Edits to a helical minibinder against a Paracoccaceae response regulator

An aspartate set among leucine, phenylalanine and methionine side chains on one helix is the most distinctive residue of the site examined here. The target was a response regulator from Paracoccaceae, possibly a single domain of it, and the binder was a 90-residue miniprotein. All structures and effects reported here were computed, not measured.

Target sequence: MNNILQDARVLLVEDEMLICLDIEFMLQELGCKVVGPAATVSKALALIEMEQIDLAVLDVNLGHEKSYPIVDRLTLLDIPLLLSTGYAEIDAPYDDCPRLQKPFSRTQLRDRLIRLRAVALDENGAKHDHQVSP

Starting binder sequence: DSSSSESEELVEEILEEFREEVPDWRKKQKADGDESEETRRKSLRKFFHKLYRKGIEEILERMSEDDEENIHEVTKFLAKEFKKIFEELQ

In silico complex, binder last:
């Protein structure tokens, strides 16, 4: 099984139960390990502090709050993320984040996650190669 | 309701197909007999996911990609209606 997503630990943040279940099953079918899922910003932030996370899939709207604090934290940690969006405007500066509009297919999700993980793995190599000796 | 549209008719068609599959699923649960409550809950979640995903795929096939906002609202409505049925079966 030469799948870049196999055993990748993916944080899933989504507050709609069946949509969450659907994405969770798709991630599991792709070989991922789901971290969470979390329905709130506070739960997601707690998971980020406690768990190893390779990738994240985040809904922008979590009931009455936006997931932007989660984006900020993941960005600070260099954890690649994919915004799972409905039809909604994403506020600057978050509008440059990778996104996939709901509803999406398993293939669309897979292809976007593969791209994100491949880039993240290459950037880890680039950071190592770019290391400046003290 | 007077707010009927082609997309609402599609959702109602999907929901009716789902409701028609519930009795068959229930028969299988009774035929399996002494399954644990955990096993029953796993079966229910798998049943729901299969039908929900089938419904989403039908929406994606039959609705125009140019109508992204409507597709999103239709799938939210479907998820909400599926959740009601899921809670009744738990």

The target's aspartate, D22, shared its helix with M17, L18, L21, E24, F25, M26 and E29. The site also took in G86, Y87 and the stretch from Q101 to R106. Each mutant was compared with the parent sequence, meaning the best design up to that point. The starting binder had no reliably predicted placement on the target.

R45→D, in binder helix 2, left the modelled interface about the same. The aspartate lay against target L21, but this contact brought no clear advantage, and the edit was not kept.

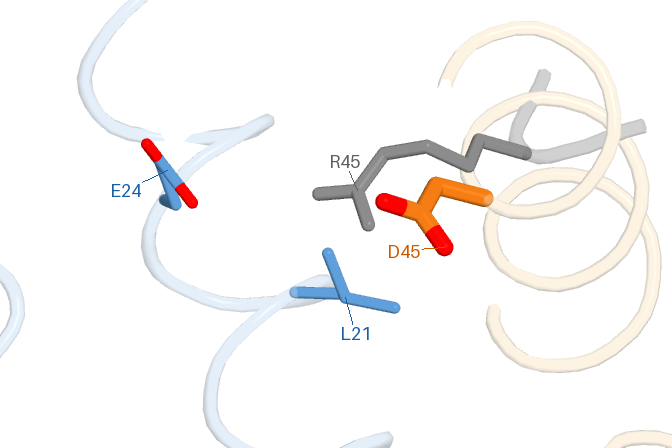
R45→D near target L21 and E24, with the old side chain in gray, the new one in orange and target residues in blue. Throughout, dashed lines are the polar contacts of just the one model drawn; the discussion ignores those that don't recur across predictions.

Y52→R/T75→V, in helices 2 and 3, was computed to be unfavorable. The mutant removed an aromatic ring and a hydroxyl group at separate sites, but neither it nor its parent docked convincingly, so no contact explained the decline.

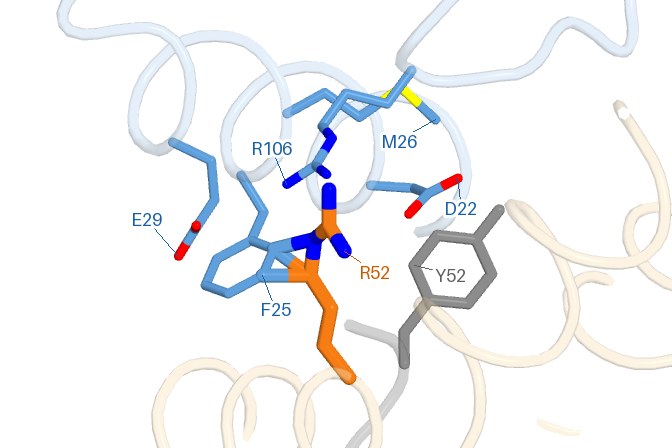
Y52→R with target D22, F25, M26, E29 and R106, the old binder laid onto the new pose.

With Y52→N, the modelled interface deteriorated. Asparagine offers much less packing surface than tyrosine, which may have mattered, although the binder's placement remained uncertain.

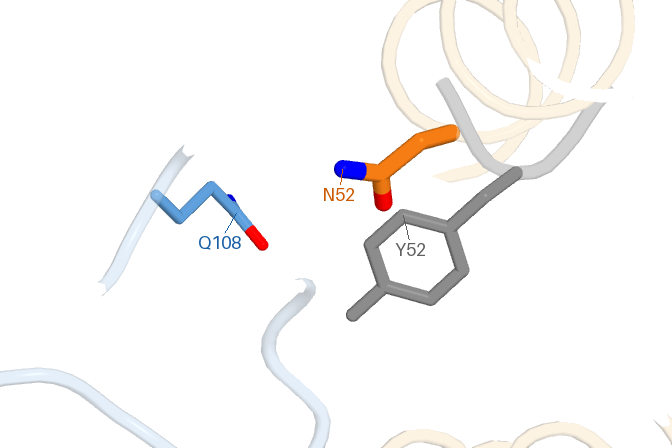
Y52→N with target Q108, the old binder laid onto the new pose.

R53→N/L60→M/I71→T/A79→V was expected to hurt. It changed two positions each in helices 2 and 3 and gave no dependable pose, so the loss could not be traced to any one edit.

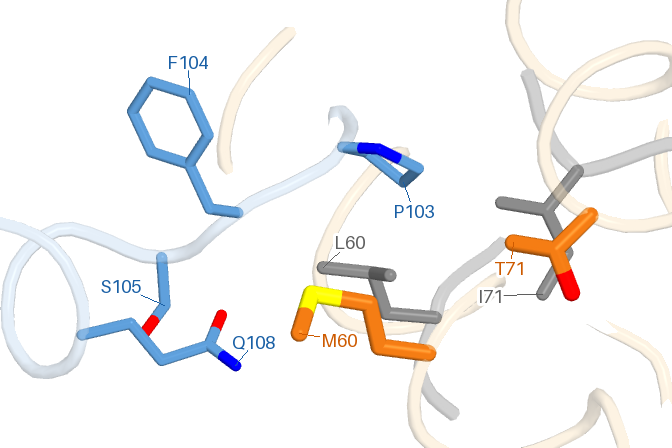
L60→M and I71→T with target P103, F104, S105 and Q108.

E69→T/F82→Y, both in helix 3, made no appreciable predicted difference. Binder T69 grazed target Y87, and binder Y82 rested on target L18. These nonpolar neighbors were plausible partners, but the starting design remained the parent.

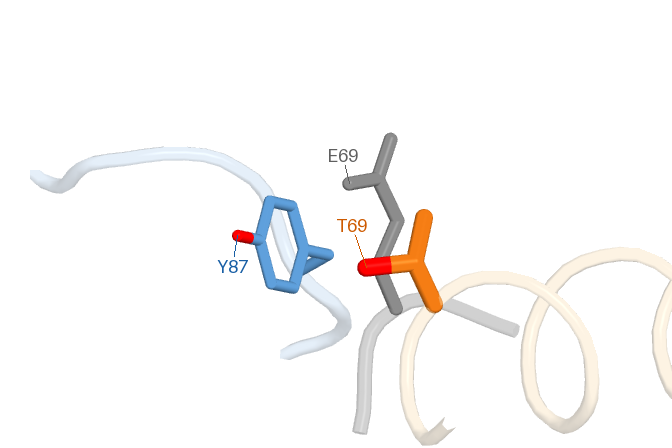
E69→T with target Y87.

R53→E was predicted to destabilize the complex. Reversing this helix 2 charge could be costly near the acidic side chains of the target helix, but that remained a conjecture without a trustworthy pose.

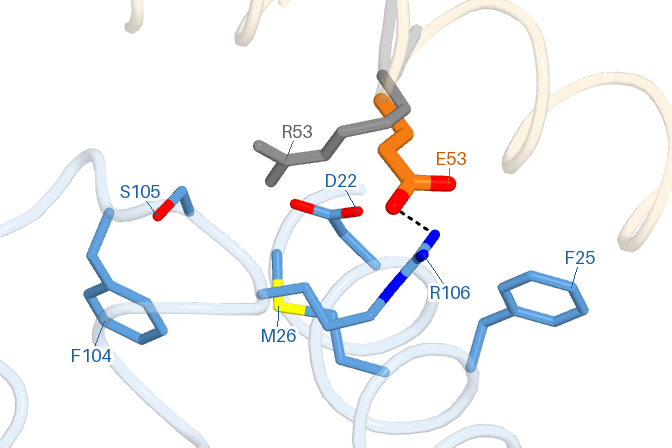
R53→E with target D22, F25, M26, F104, S105 and R106.

The single mutant Y52→R was expected to be a weaker binder, again with no settled placement. The arginine was therefore unfavorable even without T75→V. Together with the asparagine result, this suggested that the aromatic ring was useful at binder position 52.

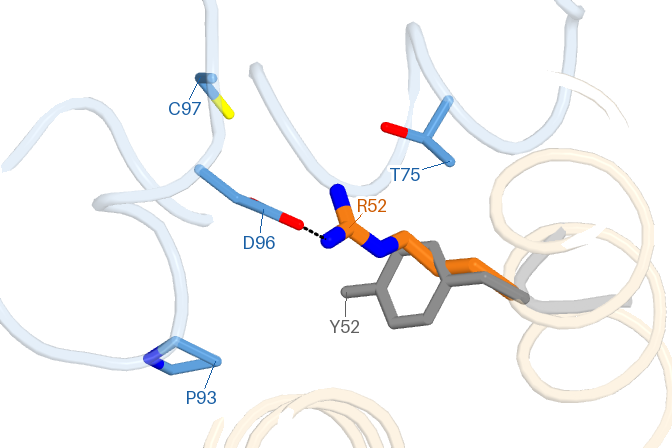
Y52→R with target T75, P93, D96 and C97, the old binder laid onto the new pose.

G55→A/E68→Q/F82→Y/K84→E improved the modelled interface greatly and became the parent sequence. The binder now took a defined position, with helix 2 across the target's D22 helix and helix 3 near target Y87 and P103. The edited residues themselves touched little. Binder Q68 brushed target Q101, binder Y82 brushed target L18, and A55 and E84 had no consistent partner. Alanine may have steadied helix 2, since it favors helices more than glycine does, but none of the edits was isolated. F82→Y had already appeared in a neutral mutant.

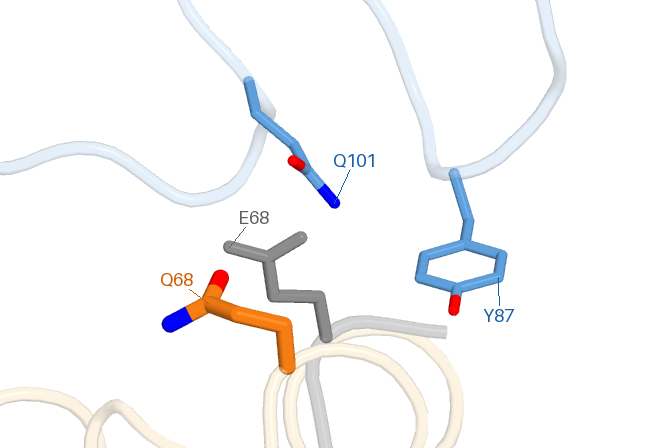
E68→Q with target Y87 and Q101.

H49→R, in helix 2 of this new parent, was computed to be unfavorable. The histidine had hydrogen-bonded to target D22 while lying against D22 and F25. Arginine kept the packing and reached target L21, but lost the hydrogen bond. Binder Y52 gained contact with target I19, whereas binder R45 lost its salt bridge to target E24 and binder E57 left target S105 and R106. The compact imidazole apparently fitted beside the aspartate better than a long cationic chain did.

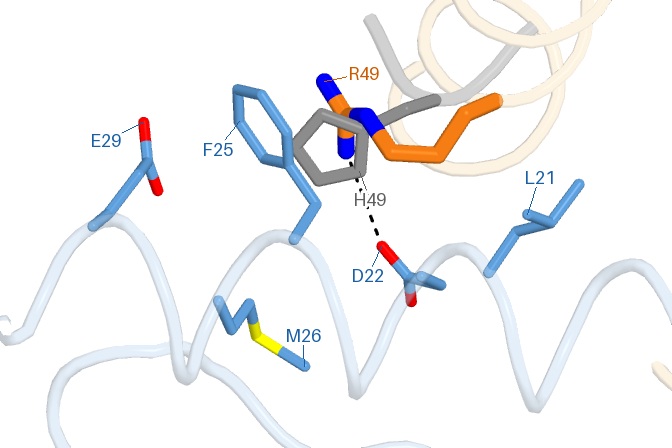
H49→R with target L21, D22, F25, M26 and E29.

R45→I/H49→Y/R53→Y/Q68→S was predicted to destabilize the complex severely, and the defined pose disappeared. In the parent, binder R45 had paired with target E24 and covered L21 and F25. Binder R53 had formed a salt bridge with target D22, touched M26 and hydrogen-bonded to the F104 backbone. Replacing both arginines along with H49 removed the main polar partners of the target's acidic helix, a likely cause of the loss. Binder Q68 had made only marginal contact.

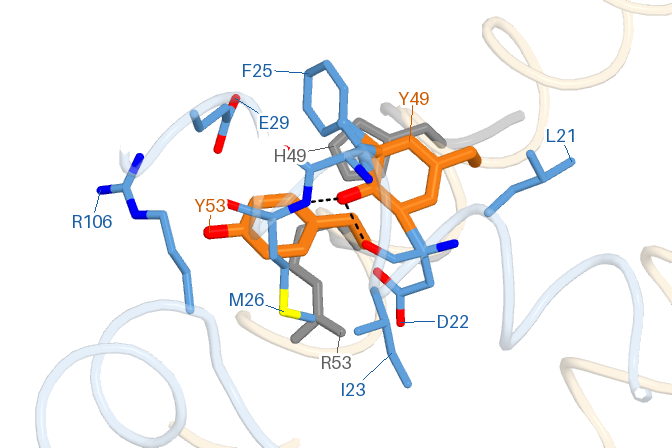
H49→Y and R53→Y with target L21, D22, I23, F25, M26, E29 and R106.

L60→Q/H72→E made the modelled interface deteriorate sharply. Binder L60, in helix 2, had lain across target P103, F104 and S105, whereas glutamine touched only P103 and hydrogen-bonded to its backbone. In helix 3, E72 kept the histidine's contacts with target G86 and Y87 and added a hydrogen bond to the Y87 backbone. Binder E57 again lost its hold on target S105 and R106. The new hydrogen bonds seemingly did not make up for the lost contacts, though the two edits were not separated.

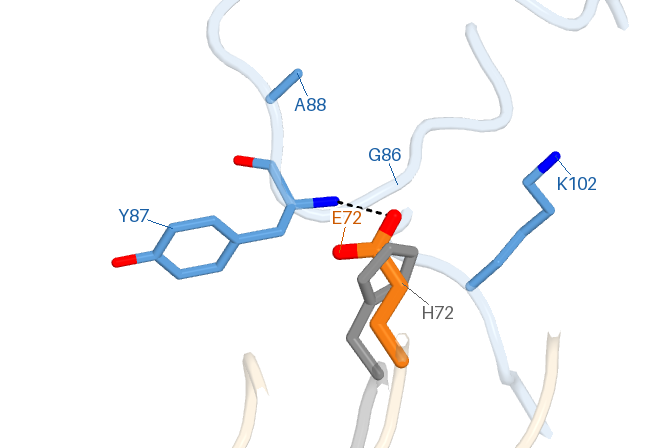
H72→E with target G86, Y87, A88 and K102.

E57→Y/E69→V was expected to hurt. Binder E57 had rested on target S105 and hydrogen-bonded to the R106 backbone, a role suited to a carboxylate, and tyrosine found no lasting partner. At binder position 69, packing on target Y87 gave way to a hydrogen bond from the binder backbone. The pose shifted, bringing binder H49 onto target L21 and binder Y52 and I71 onto target I19. Meanwhile, binder R53 lost target M26 and F104, and binder T75 lost target P103.

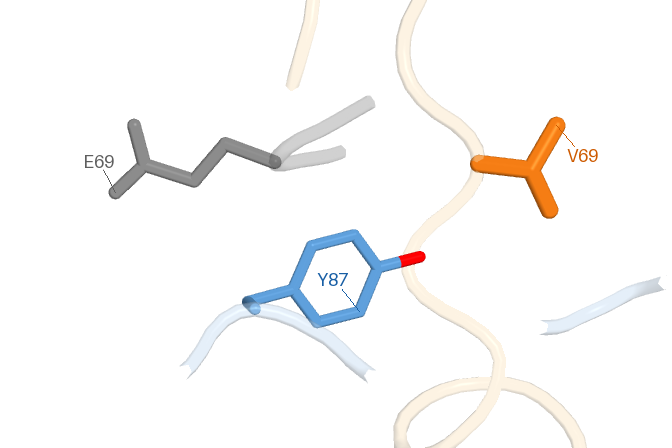
E69→V with target Y87, the old binder laid onto the new pose.

K83→L, in helix 3, was predicted to stabilize the complex and was carried forward. The lysine had only skimmed target E16, M17 and L18, whereas leucine settled against M17. A nonpolar side chain probably suited this methionine and leucine patch better than a charged one. Binder R53 also gained contact with target R106.

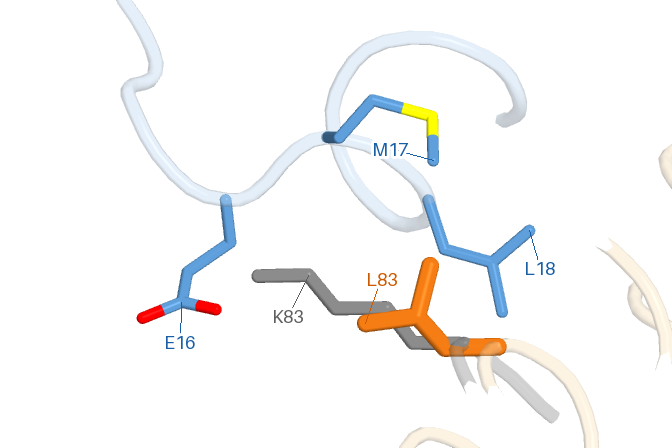
K83→L with target E16, M17 and L18.

With I14→L/I71→M, the modelled interface improved, and this mutant became the parent sequence. Binder position 14, in helix 1, stayed clear of the target, while M71 in helix 3 lay on target P103 as the isoleucine had. Binder R53 gained packing on target D22 and binder Q68 on target Q101, although binder I56 drew away from target P103. The flexible methionine may have allowed closer seating, but an internal effect of L14 was also possible.

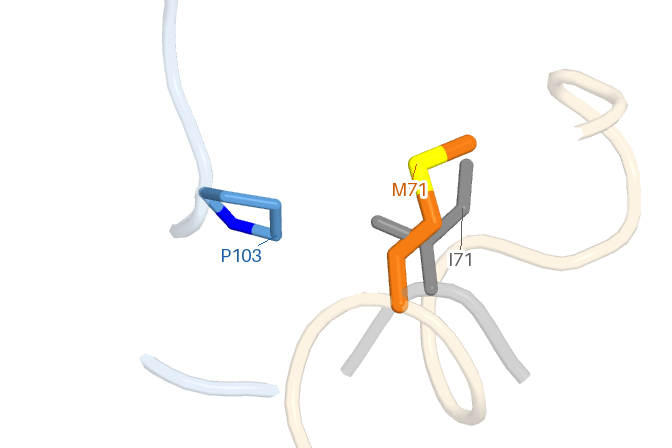
I71→M with target P103.

K46→R/K50→D, both in helix 2, was computed to be roughly neutral and was not retained. Arginine preserved the lysine's contact with target F25 and added a salt bridge to target E29, while binder position 50 had no regular contact in either form. The added ion pair may have been worth little at the edge of the site, or the other edit may have offset it.

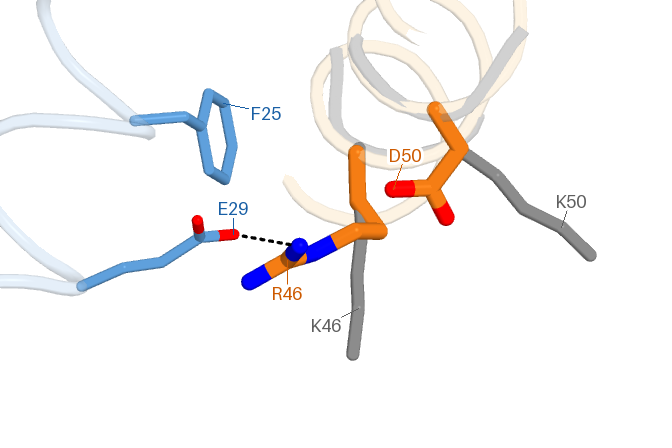
K46→R and K50→D with target F25 and E29.

The R53→M/I56→V/K76→R/F86→L mutant was expected to be a much weaker binder, and it no longer docked reliably. Methionine could reproduce neither the salt bridge from binder R53 to target D22 nor its hydrogen bond to the target F104 backbone. Binder F86 had covered target M17, whereas binder I56 and K76 had been only lightly engaged. Loss of the arginine was a plausible cause, but the other edits may have contributed.

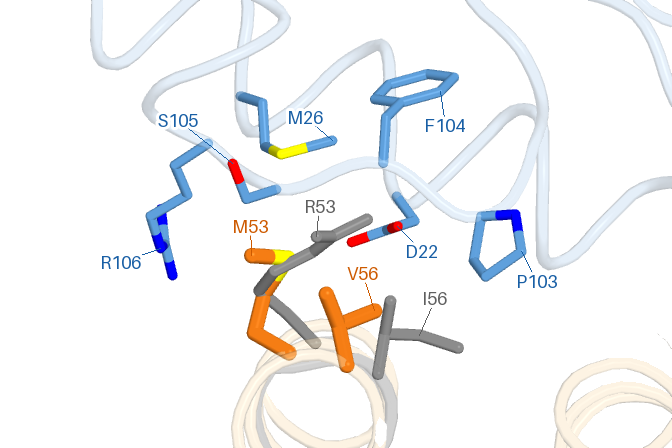
R53→M and I56→V with target D22, M26, P103, F104, S105 and R106, the mutant laid onto the earlier design's pose.

E57→A/L83→H was computed to be strongly unfavorable. Alanine gave up the glutamate's contacts with target S105 and R106. Binder L83 had lain on target L18 in this parent, and the more polar histidine met target M17 instead. Binder R45 lost target E24 and F25, and binder F48 lost target L18. New contacts from binder H49, Y52 and R53 to target L21, I19 and F25, respectively, did not compensate. Both ends of the interface had been altered, so either edit could have been responsible.

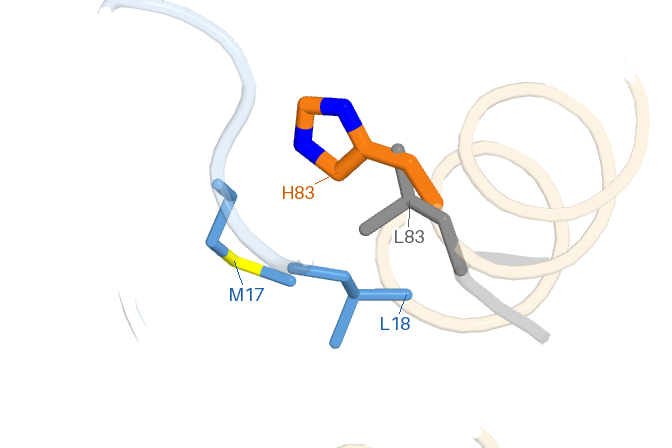
L83→H with target M17 and L18.

The best design overall carried I14→L/G55→A/E68→Q/I71→M/F82→Y/K83→L/K84→E. Its modelled interface was far better than that of the start and was predicted with confidence.

Final binder sequence: DSSSSESEELVEELLEEFREEVPDWRKKQKADGDESEETRRKSLRKFFHKLYRKAIEEILERMSEDDQENMHEVTKFLAKEYLEIFEELQ

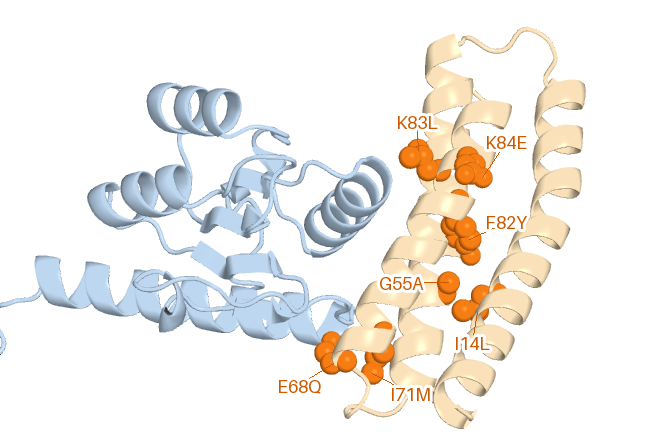
The final complex, with the target in pale blue, the binder in pale orange and the side chains that differ from the start as orange spheres.

For this target, the predictions favored a helix 2 that met the acidic residues with polar groups while also covering their nonpolar neighbors. Binder R53 bridged target D22 and the F104 backbone, binder H49 hydrogen-bonded to target D22 and E29, and binder R45 paired with target E24 while lying on L21 and F25. Binder Y52 supplied an aromatic ring beside target D22, and binder E57 reached the target R106 backbone. Nonpolar side chains were favored on either side: binder L60 and M71 at target P103, and binder F48, L83 and F86 at target M17 and L18.

Single edits argued against arginine at binder position 49, arginine or asparagine at 52, glutamate at 53 and lysine at 83. Combined edits argued less directly against removing the glutamate at 57 or making position 60 polar. New hydrogen bonds or salt bridges did not ensure a predicted gain, and the better designs kept all of the contacting side chains of helix 2 intact.